# Fitting an antibody to the aromatic face of CspJ

How can a binder cover exposed aromatic rings while also satisfying the polar and charged groups around them? That is the problem posed by this site on CspJ, a bacterial cold shock-like protein. The binder is an antibody Fv with a heavy chain (HC) and a light chain (LC), each numbered sequentially. All structures and binding effects here are computed predictions that experiments would have to confirm.

Target sequence: MTTKITGLVKWFNPEKGFGFITPKDGSKDVFVHFSAIQSNEFRTLNENQEVEFSVEQGPKGPSAVNVVAL

Starting design: VH: QVQLVQSGAEVKKPGASVKVSCKAFGYTFTSSEIHWVRQAPGQGLEWVGWINPKSGGARYAQKFQGRVTMTRDTSISTAYMELSRLRSDDTAVYYCARGADLNGAPGLDYWGQGTMVTVSS VL: DIQMTQSPSSVSASVGDRVTIACQASQSILDYLNWYQQRPGKAPQLLIYKASSLASGVPSRFSGSGSGTDFTLTINSLQPEDFATYYCQQFFTRRFTFGGGTKLEIK

Predicted complex (target, then binder):
Amino acid sequence: MTTKITGLVKWFNPEKGFGFITPKDGSKDVFVHFSAIQSNEFRTLNENQEVEFSVEQGPKGPSAVNVVAL
Amino acid sequence: QVQLVQSGAEVKKPGASVKVSCKAFGYTFTSSEIHWVRQAPGQGLEWVGWINPKSGGARYAQKFQGRVTMTRDTSISTAYMELSRLRSDDTAVYYCARGADLNGAPGLDYWGQGTMVTVSS
Amino acid sequence: DIQMTQSPSSVSASVGDRVTIACQASQSILDYLNWYQQRPGKAPQLLIYKASSLASGVPSRFSGSGSGTDFTLTINSLQPEDFATYYCQQFFTRRFTFGGGTKLEIK
């Protein structure tokens, strides 16, 4: 049901807990919030880290959900 | 049956320090954040900070920077909050709470019973 | 830090009434907002997460709505156990903040 895609973390601010992912399929950059990260660690991402995720429509446009670092 | 059990009431003088403990039961202690929230008598809730029990990393509300330290002991599933240089306006009930993962949302779903800290001369 | 402003600070109502409580953020927090209920003498309890999702065991008479800066908690057909203080709390950033609370009192 939910399509999973991959992308690279464009930037992520660990102090604030959000950033953006650039999808590899060429679609627009997608907002990622720390609450969407499925890591046991601090729910942070690094610039250029490869991720797998799904896209959900949020109040201000598409957001990444179920974000897993690869 | 998640449960957070806090240490007992404390009476302190201005300038002293207090360390409140919060022992976790019924879940994997390192899997969820522990948050500290205080409530002065007759007042609202005030977030103090949080700790990641796995790494020990913590973040504090700006108001408490330099006066609060949050630690934990993973071997006994216990979180601690130490507040130093106490003032009379630090008199409050101090709660610990678990930051649950509710479809990603960190909801404070289980709270300790609270620890009354009274600061008086 | 993000400031959360609740209104009204208190409200009197009768059992069976519909009550609306407002929460306003100092900047957009999207829908990253929780609501808590605190009965007198008790620890707070999570009521609503992510603006509109009911926490486990919360009756359907409670609902939340809003996004951006303006959020509403609605209680339909008030029950005696609903007389409590209600707090909103943002988690848009890692440093959480609470609103000042709205005390709901029996009329």

Initially, LC Leu30, Tyr32, Phe91 and Phe92 cover target Phe18, Phe31 and His33, while LC Arg94 lies against target Phe34. HC Trp50 meets target Phe42, and HC Asp101 forms a salt bridge with target Arg43.

## HC N52I and HC G104N

What happens when one loop trades asparagine for isoleucine and another gains an asparagine?

Result: The modelled interaction gets stronger, and this variant becomes the current lead. HC Ile52 rests on target Glu41 and Phe42, which asparagine only grazed. HC Gly104's backbone bonded to target Arg43; Asn104 instead hydrogen-bonds to target Ser35 and Asn66 and lies against Ala36 and Val65. Either substitution could supply the gain.

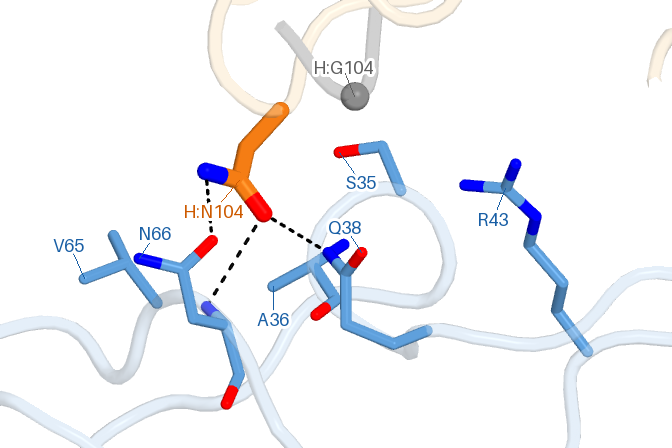
HC G104N, with the old residue gray, the new side chain orange, and target residues including Ser35, Arg43 and Asn66 blue. Only one of the repeated predictions is pictured each time, with dashes for its possible hydrogen bonds; only those that persist from model to model count as bonds in the text.

## HC D101Y and LC Y32R

Can an acid become tyrosine while a tyrosine becomes arginine?

Result: The modelled interaction is far weaker. HC Tyr101 touches target Phe34, Ser35 and Arg43 but forfeits aspartate's salt bridge. LC Arg32 keeps target His33 and loses Phe31. Placing a charge beside these rings may be costly.

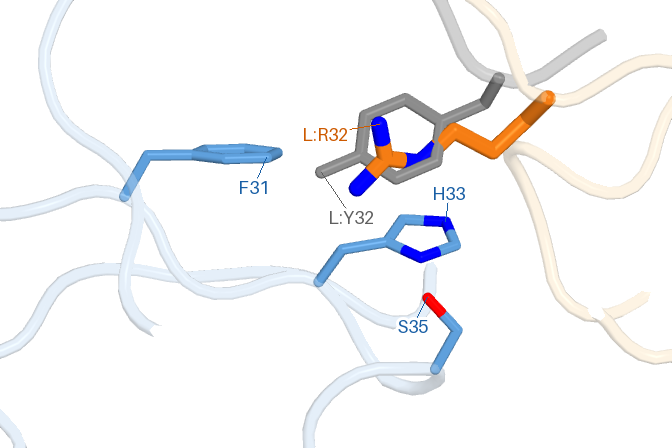
LC Y32R beside target Phe31, His33 and Ser35.

## HC P106S and LC F92S

What if serine replaces both a proline and a phenylalanine?

Result: Predicted binding hardly changes, so the current lead stays. HC residue 106 shifts from target Ser35 to Phe34. LC Ser92 loses the ring's contact with target Phe18 but retains the hydrogen bond to His33, which uses the binder's backbone and needs no ring.

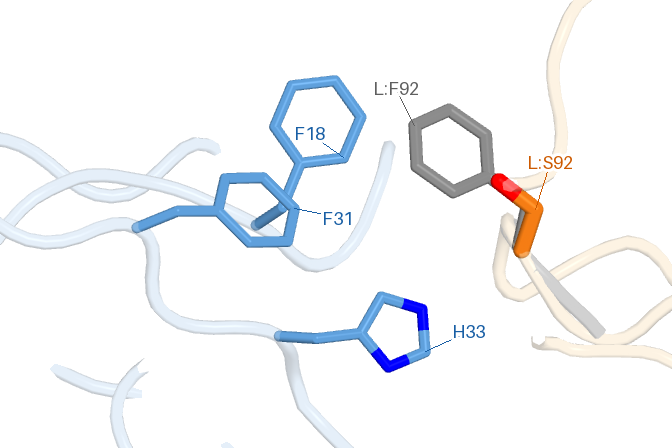
LC F92S with target Phe18, Phe31 and His33.

## HC T30E and LC Y32L

How does a peripheral glutamate fare alongside leucine in place of tyrosine?

Result: The modelled interaction holds about level, and neither substitution is kept. HC residue 30 still only brushes target Asn40. LC Leu32 keeps target His33 and lets go of Phe31, suggesting that this lost contact alone does not explain the earlier arginine variant.

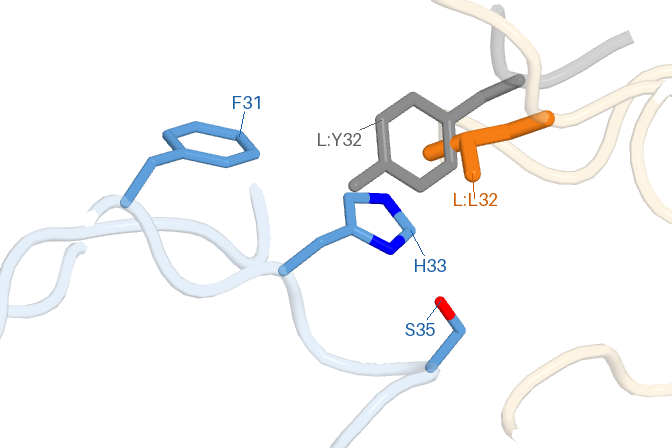
LC Y32L near target Phe31, His33 and Ser35.

## HC N104D and LC D31K

What follows from turning an amide into an acid and an acid into a base?

Result: The pair weakens the modelled interaction. HC Asp104 keeps target Ser35 and Ala36 and bonds to Gln38, but loses Val65 and Asn66. Unlike asparagine, its side chain cannot donate a hydrogen bond, which may matter here. LC residue 31 exchanges contact with target Pro59 for a salt bridge to Glu56.

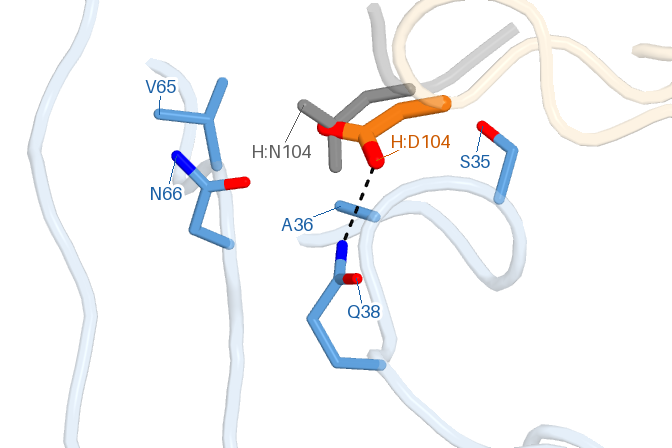
HC N104D among target Ser35, Gln38, Val65 and Asn66.

## HC R59K and LC R94W

Can lysine and tryptophan stand in for arginines?

Result: Binding is predicted to weaken. HC Lys59 gives up arginine's contact with target Phe42. In the current lead, LC Arg94 bonds to the backbone of target Pro14 and Arg43 while lying against Gly17, Phe34 and Phe42. Tryptophan keeps Phe34 but otherwise turns to Glu15 and Lys16, apparently unable to bridge the same loops.

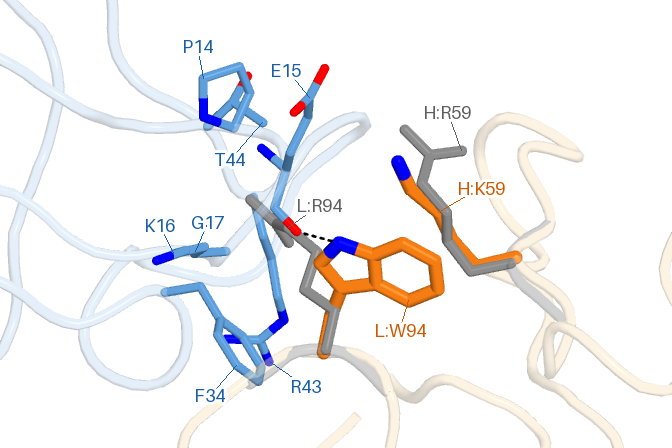
LC R94W and HC R59K with target Pro14, Glu15, Phe34 and Arg43.

## LC S28Q and LC F92R

What do a longer polar side chain and a new positive charge bring?

Result: The modelled interaction becomes much weaker. Neither new residue can be placed reliably, so contacts cannot explain why. LC Ser28 had no stable partner, whereas LC Phe92 engaged target Phe18 and His33, making the arginine a plausible but unproven cause.

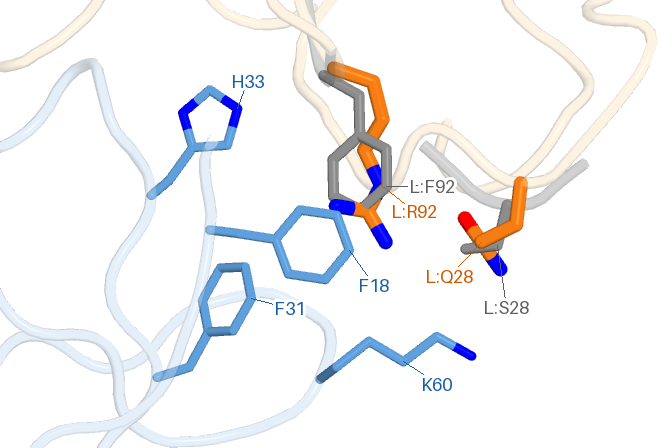
LC F92R and LC S28Q with target Phe18, Phe31, His33 and Lys60.

## LC F91Q and LC F92Y

Suppose neighbouring phenylalanines both become more polar: what then?

Result: Predicted strength falls sharply. Both backbones still bond to target His33, and LC Tyr92 preserves contact with target Phe18. However, LC Gln91 loses the packing against His33, and HC Asn104 loses contacts with target Ala36, Val65 and Asn66. Backbone bonds alone seem insufficient.

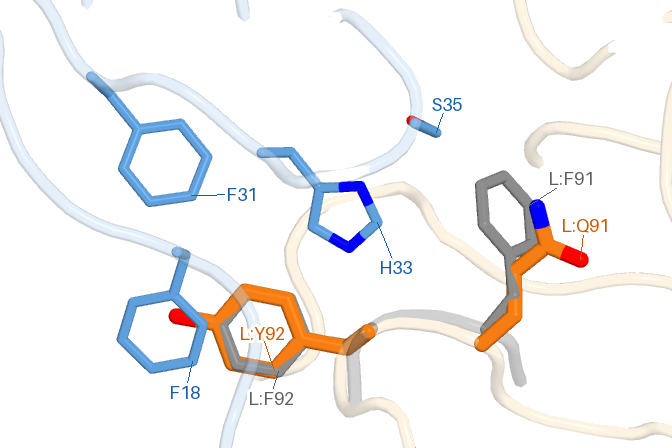
LC F92Y and LC F91Q beside target Phe18, His33 and Ser35.

## HC E33R and LC R94S

What if one chain gains an arginine as the other gives one up?

Result: A far weaker modelled interaction follows. HC Glu33 only skirted target Arg43; arginine bonds to the backbone of Phe42 but may bring like charges together. LC Ser94 bonds to the backbone of target Glu15 and Lys16, abandoning Phe34 and Phe42, probably for lack of reach.

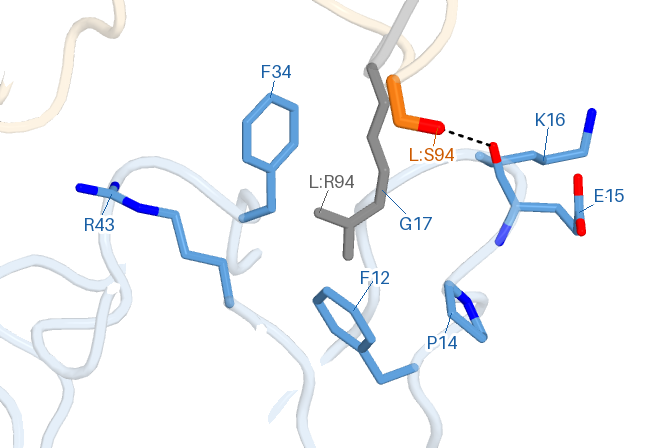
LC R94S near target Glu15, Lys16, Phe34 and Arg43.

## HC R59T and LC L30F

How does shortening an arginine combine with enlarging a leucine?

Result: The modelled interaction gets weaker. HC Thr59 leaves target Phe42 and finds no lasting partner. LC Phe30 retains target Lys60 but loses leucine's contact with Phe31, so adding a ring does not guarantee aromatic packing.

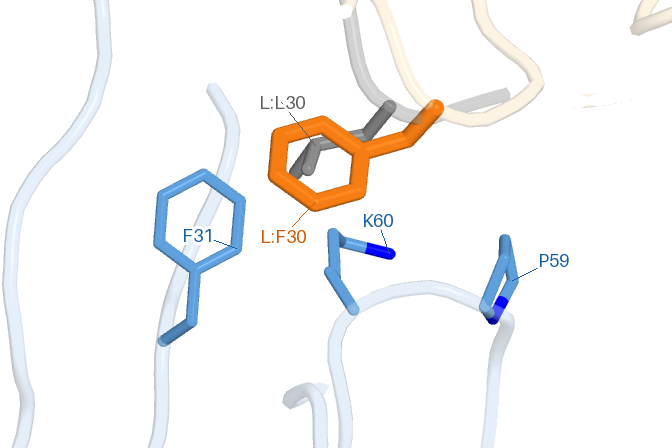
LC L30F with target Phe31, Pro59 and Lys60.

## LC Y32F and LC R94Q

Does removing a hydroxyl and a positive charge matter?

Result: This variant has weaker predicted binding. LC Phe32 preserves tyrosine's contacts with target Phe31 and His33. LC Gln94 holds target Phe34 and the Arg43 backbone but loses Pro14, Gly17 and Phe42, making it the likelier cause.

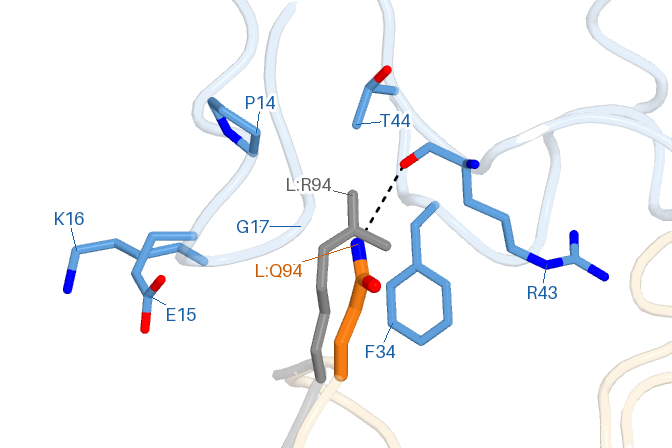
LC R94Q among target Pro14, Gly17, Phe34 and Arg43.

## LC Y32Q and LC R94I

What about glutamine and isoleucine at those same positions?

Result: The modelled interaction weakens greatly. LC Gln32 keeps only target His33, and LC Ile94 only target Phe34. A hydrocarbon side chain cannot reproduce arginine's hydrogen bonds, which probably contributes.

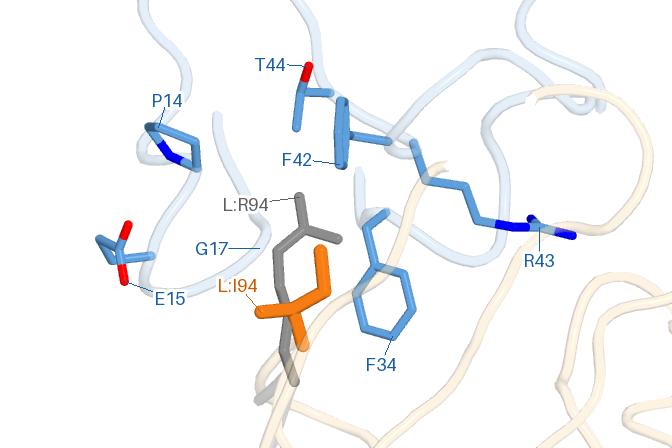
LC R94I with target Pro14, Phe34, Phe42 and Arg43.

## HC T30A and LC F91I

Can smaller aliphatic residues replace threonine and phenylalanine?

Result: Computed binding gets weaker. HC Ala30 sheds only a marginal contact with target Asn40. LC Ile91 keeps its backbone bond to target His33 but, like glutamine earlier, no longer packs against it. Both variants point to a role for the flat ring.

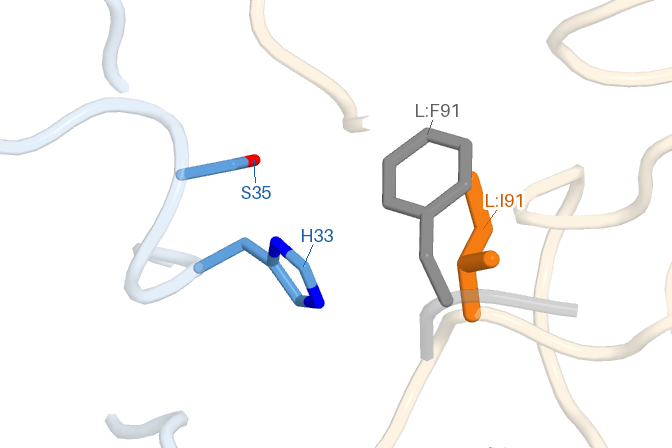
LC F91I beside target His33 and Ser35.

## HC K54L and HC D101E

What comes of swapping lysine for leucine and lengthening an acid?

Result: The modelled interaction is essentially unchanged, and the current lead stands. HC Leu54 adds target Glu41 to lysine's contact with Asn40, while HC Glu101 loses the salt bridge to target Arg43. The effects may cancel, or both may be small.

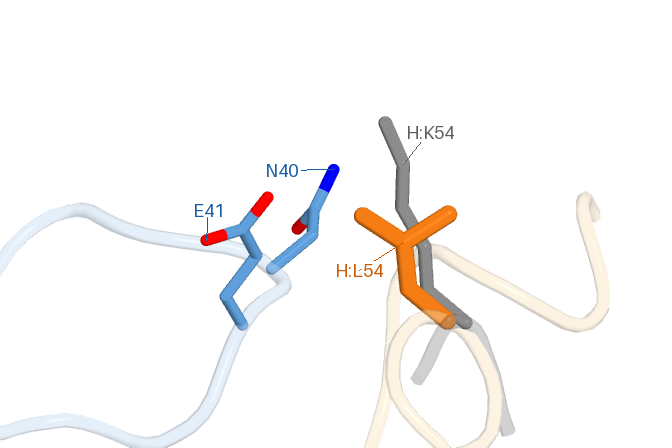
HC K54L near target Asn40 and Glu41.

## HC S31D and HC P106I

How does a peripheral aspartate fare with isoleucine replacing proline?

Result: The modelled interaction gets far stronger, making this variant the current lead. HC Asp31, like serine, only grazes target Asn40. HC Ile106 keeps proline's contact with target Ser35 and adds Arg43, while LC Phe91 and Phe92 gain packing on target Ser35 and His33, respectively. The branched side chain may fill space better, although neither substitution is tested alone.

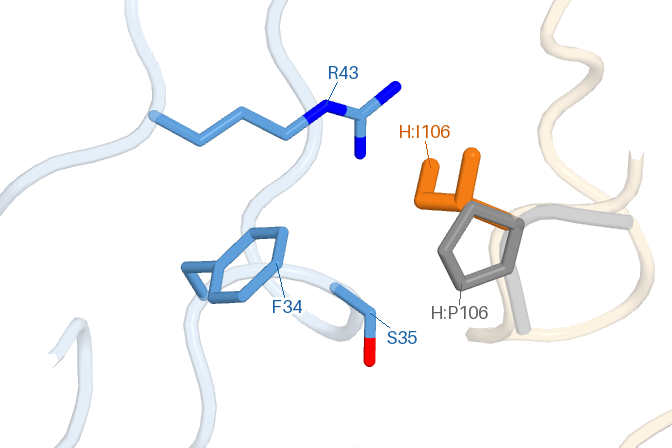
HC P106I with target Phe34, Ser35 and Arg43.

## What this target wants

The best design overall carries HC S31D, N52I, G104N and P106I, and is predicted to bind far more strongly than the start.

Final design: VH: QVQLVQSGAEVKKPGASVKVSCKAFGYTFTDSEIHWVRQAPGQGLEWVGWIIPKSGGARYAQKFQGRVTMTRDTSISTAYMELSRLRSDDTAVYYCARGADLNNAIGLDYWGQGTMVTVSS VL: DIQMTQSPSSVSASVGDRVTIACQASQSILDYLNWYQQRPGKAPQLLIYKASSLASGVPSRFSGSGSGTDFTLTINSLQPEDFATYYCQQFFTRRFTFGGGTKLEIK

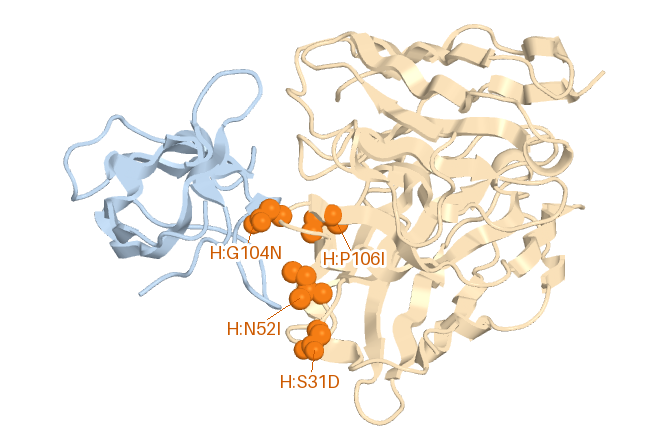
The final complex, with the target pale blue, the binder pale orange, and side chains that differ from the start as orange spheres.

On the light chain, the predictions favor phenylalanine at 91 against target His33, leucine at 30 against target Phe31, and arginine at 94, which can lie along rings while bonding to separate target loops.

On the heavy chain, they favor Trp50, Ile52 and Arg59 around target Phe42, a neutral amide at 104 beside target Asn66, and a branched hydrophobic residue at 106 against target Ser35 and Arg43. In the final model, HC Glu33 supplies the salt bridge to that arginine.

They disfavor replacing LC Arg94, LC Phe91 or HC Arg59, and introducing arginine at HC 33, LC 32 or LC 92, although leucine at LC 32 and serine at LC 92 appear tolerated. Because the substitutions come in pairs, each preference for a single position remains an inference.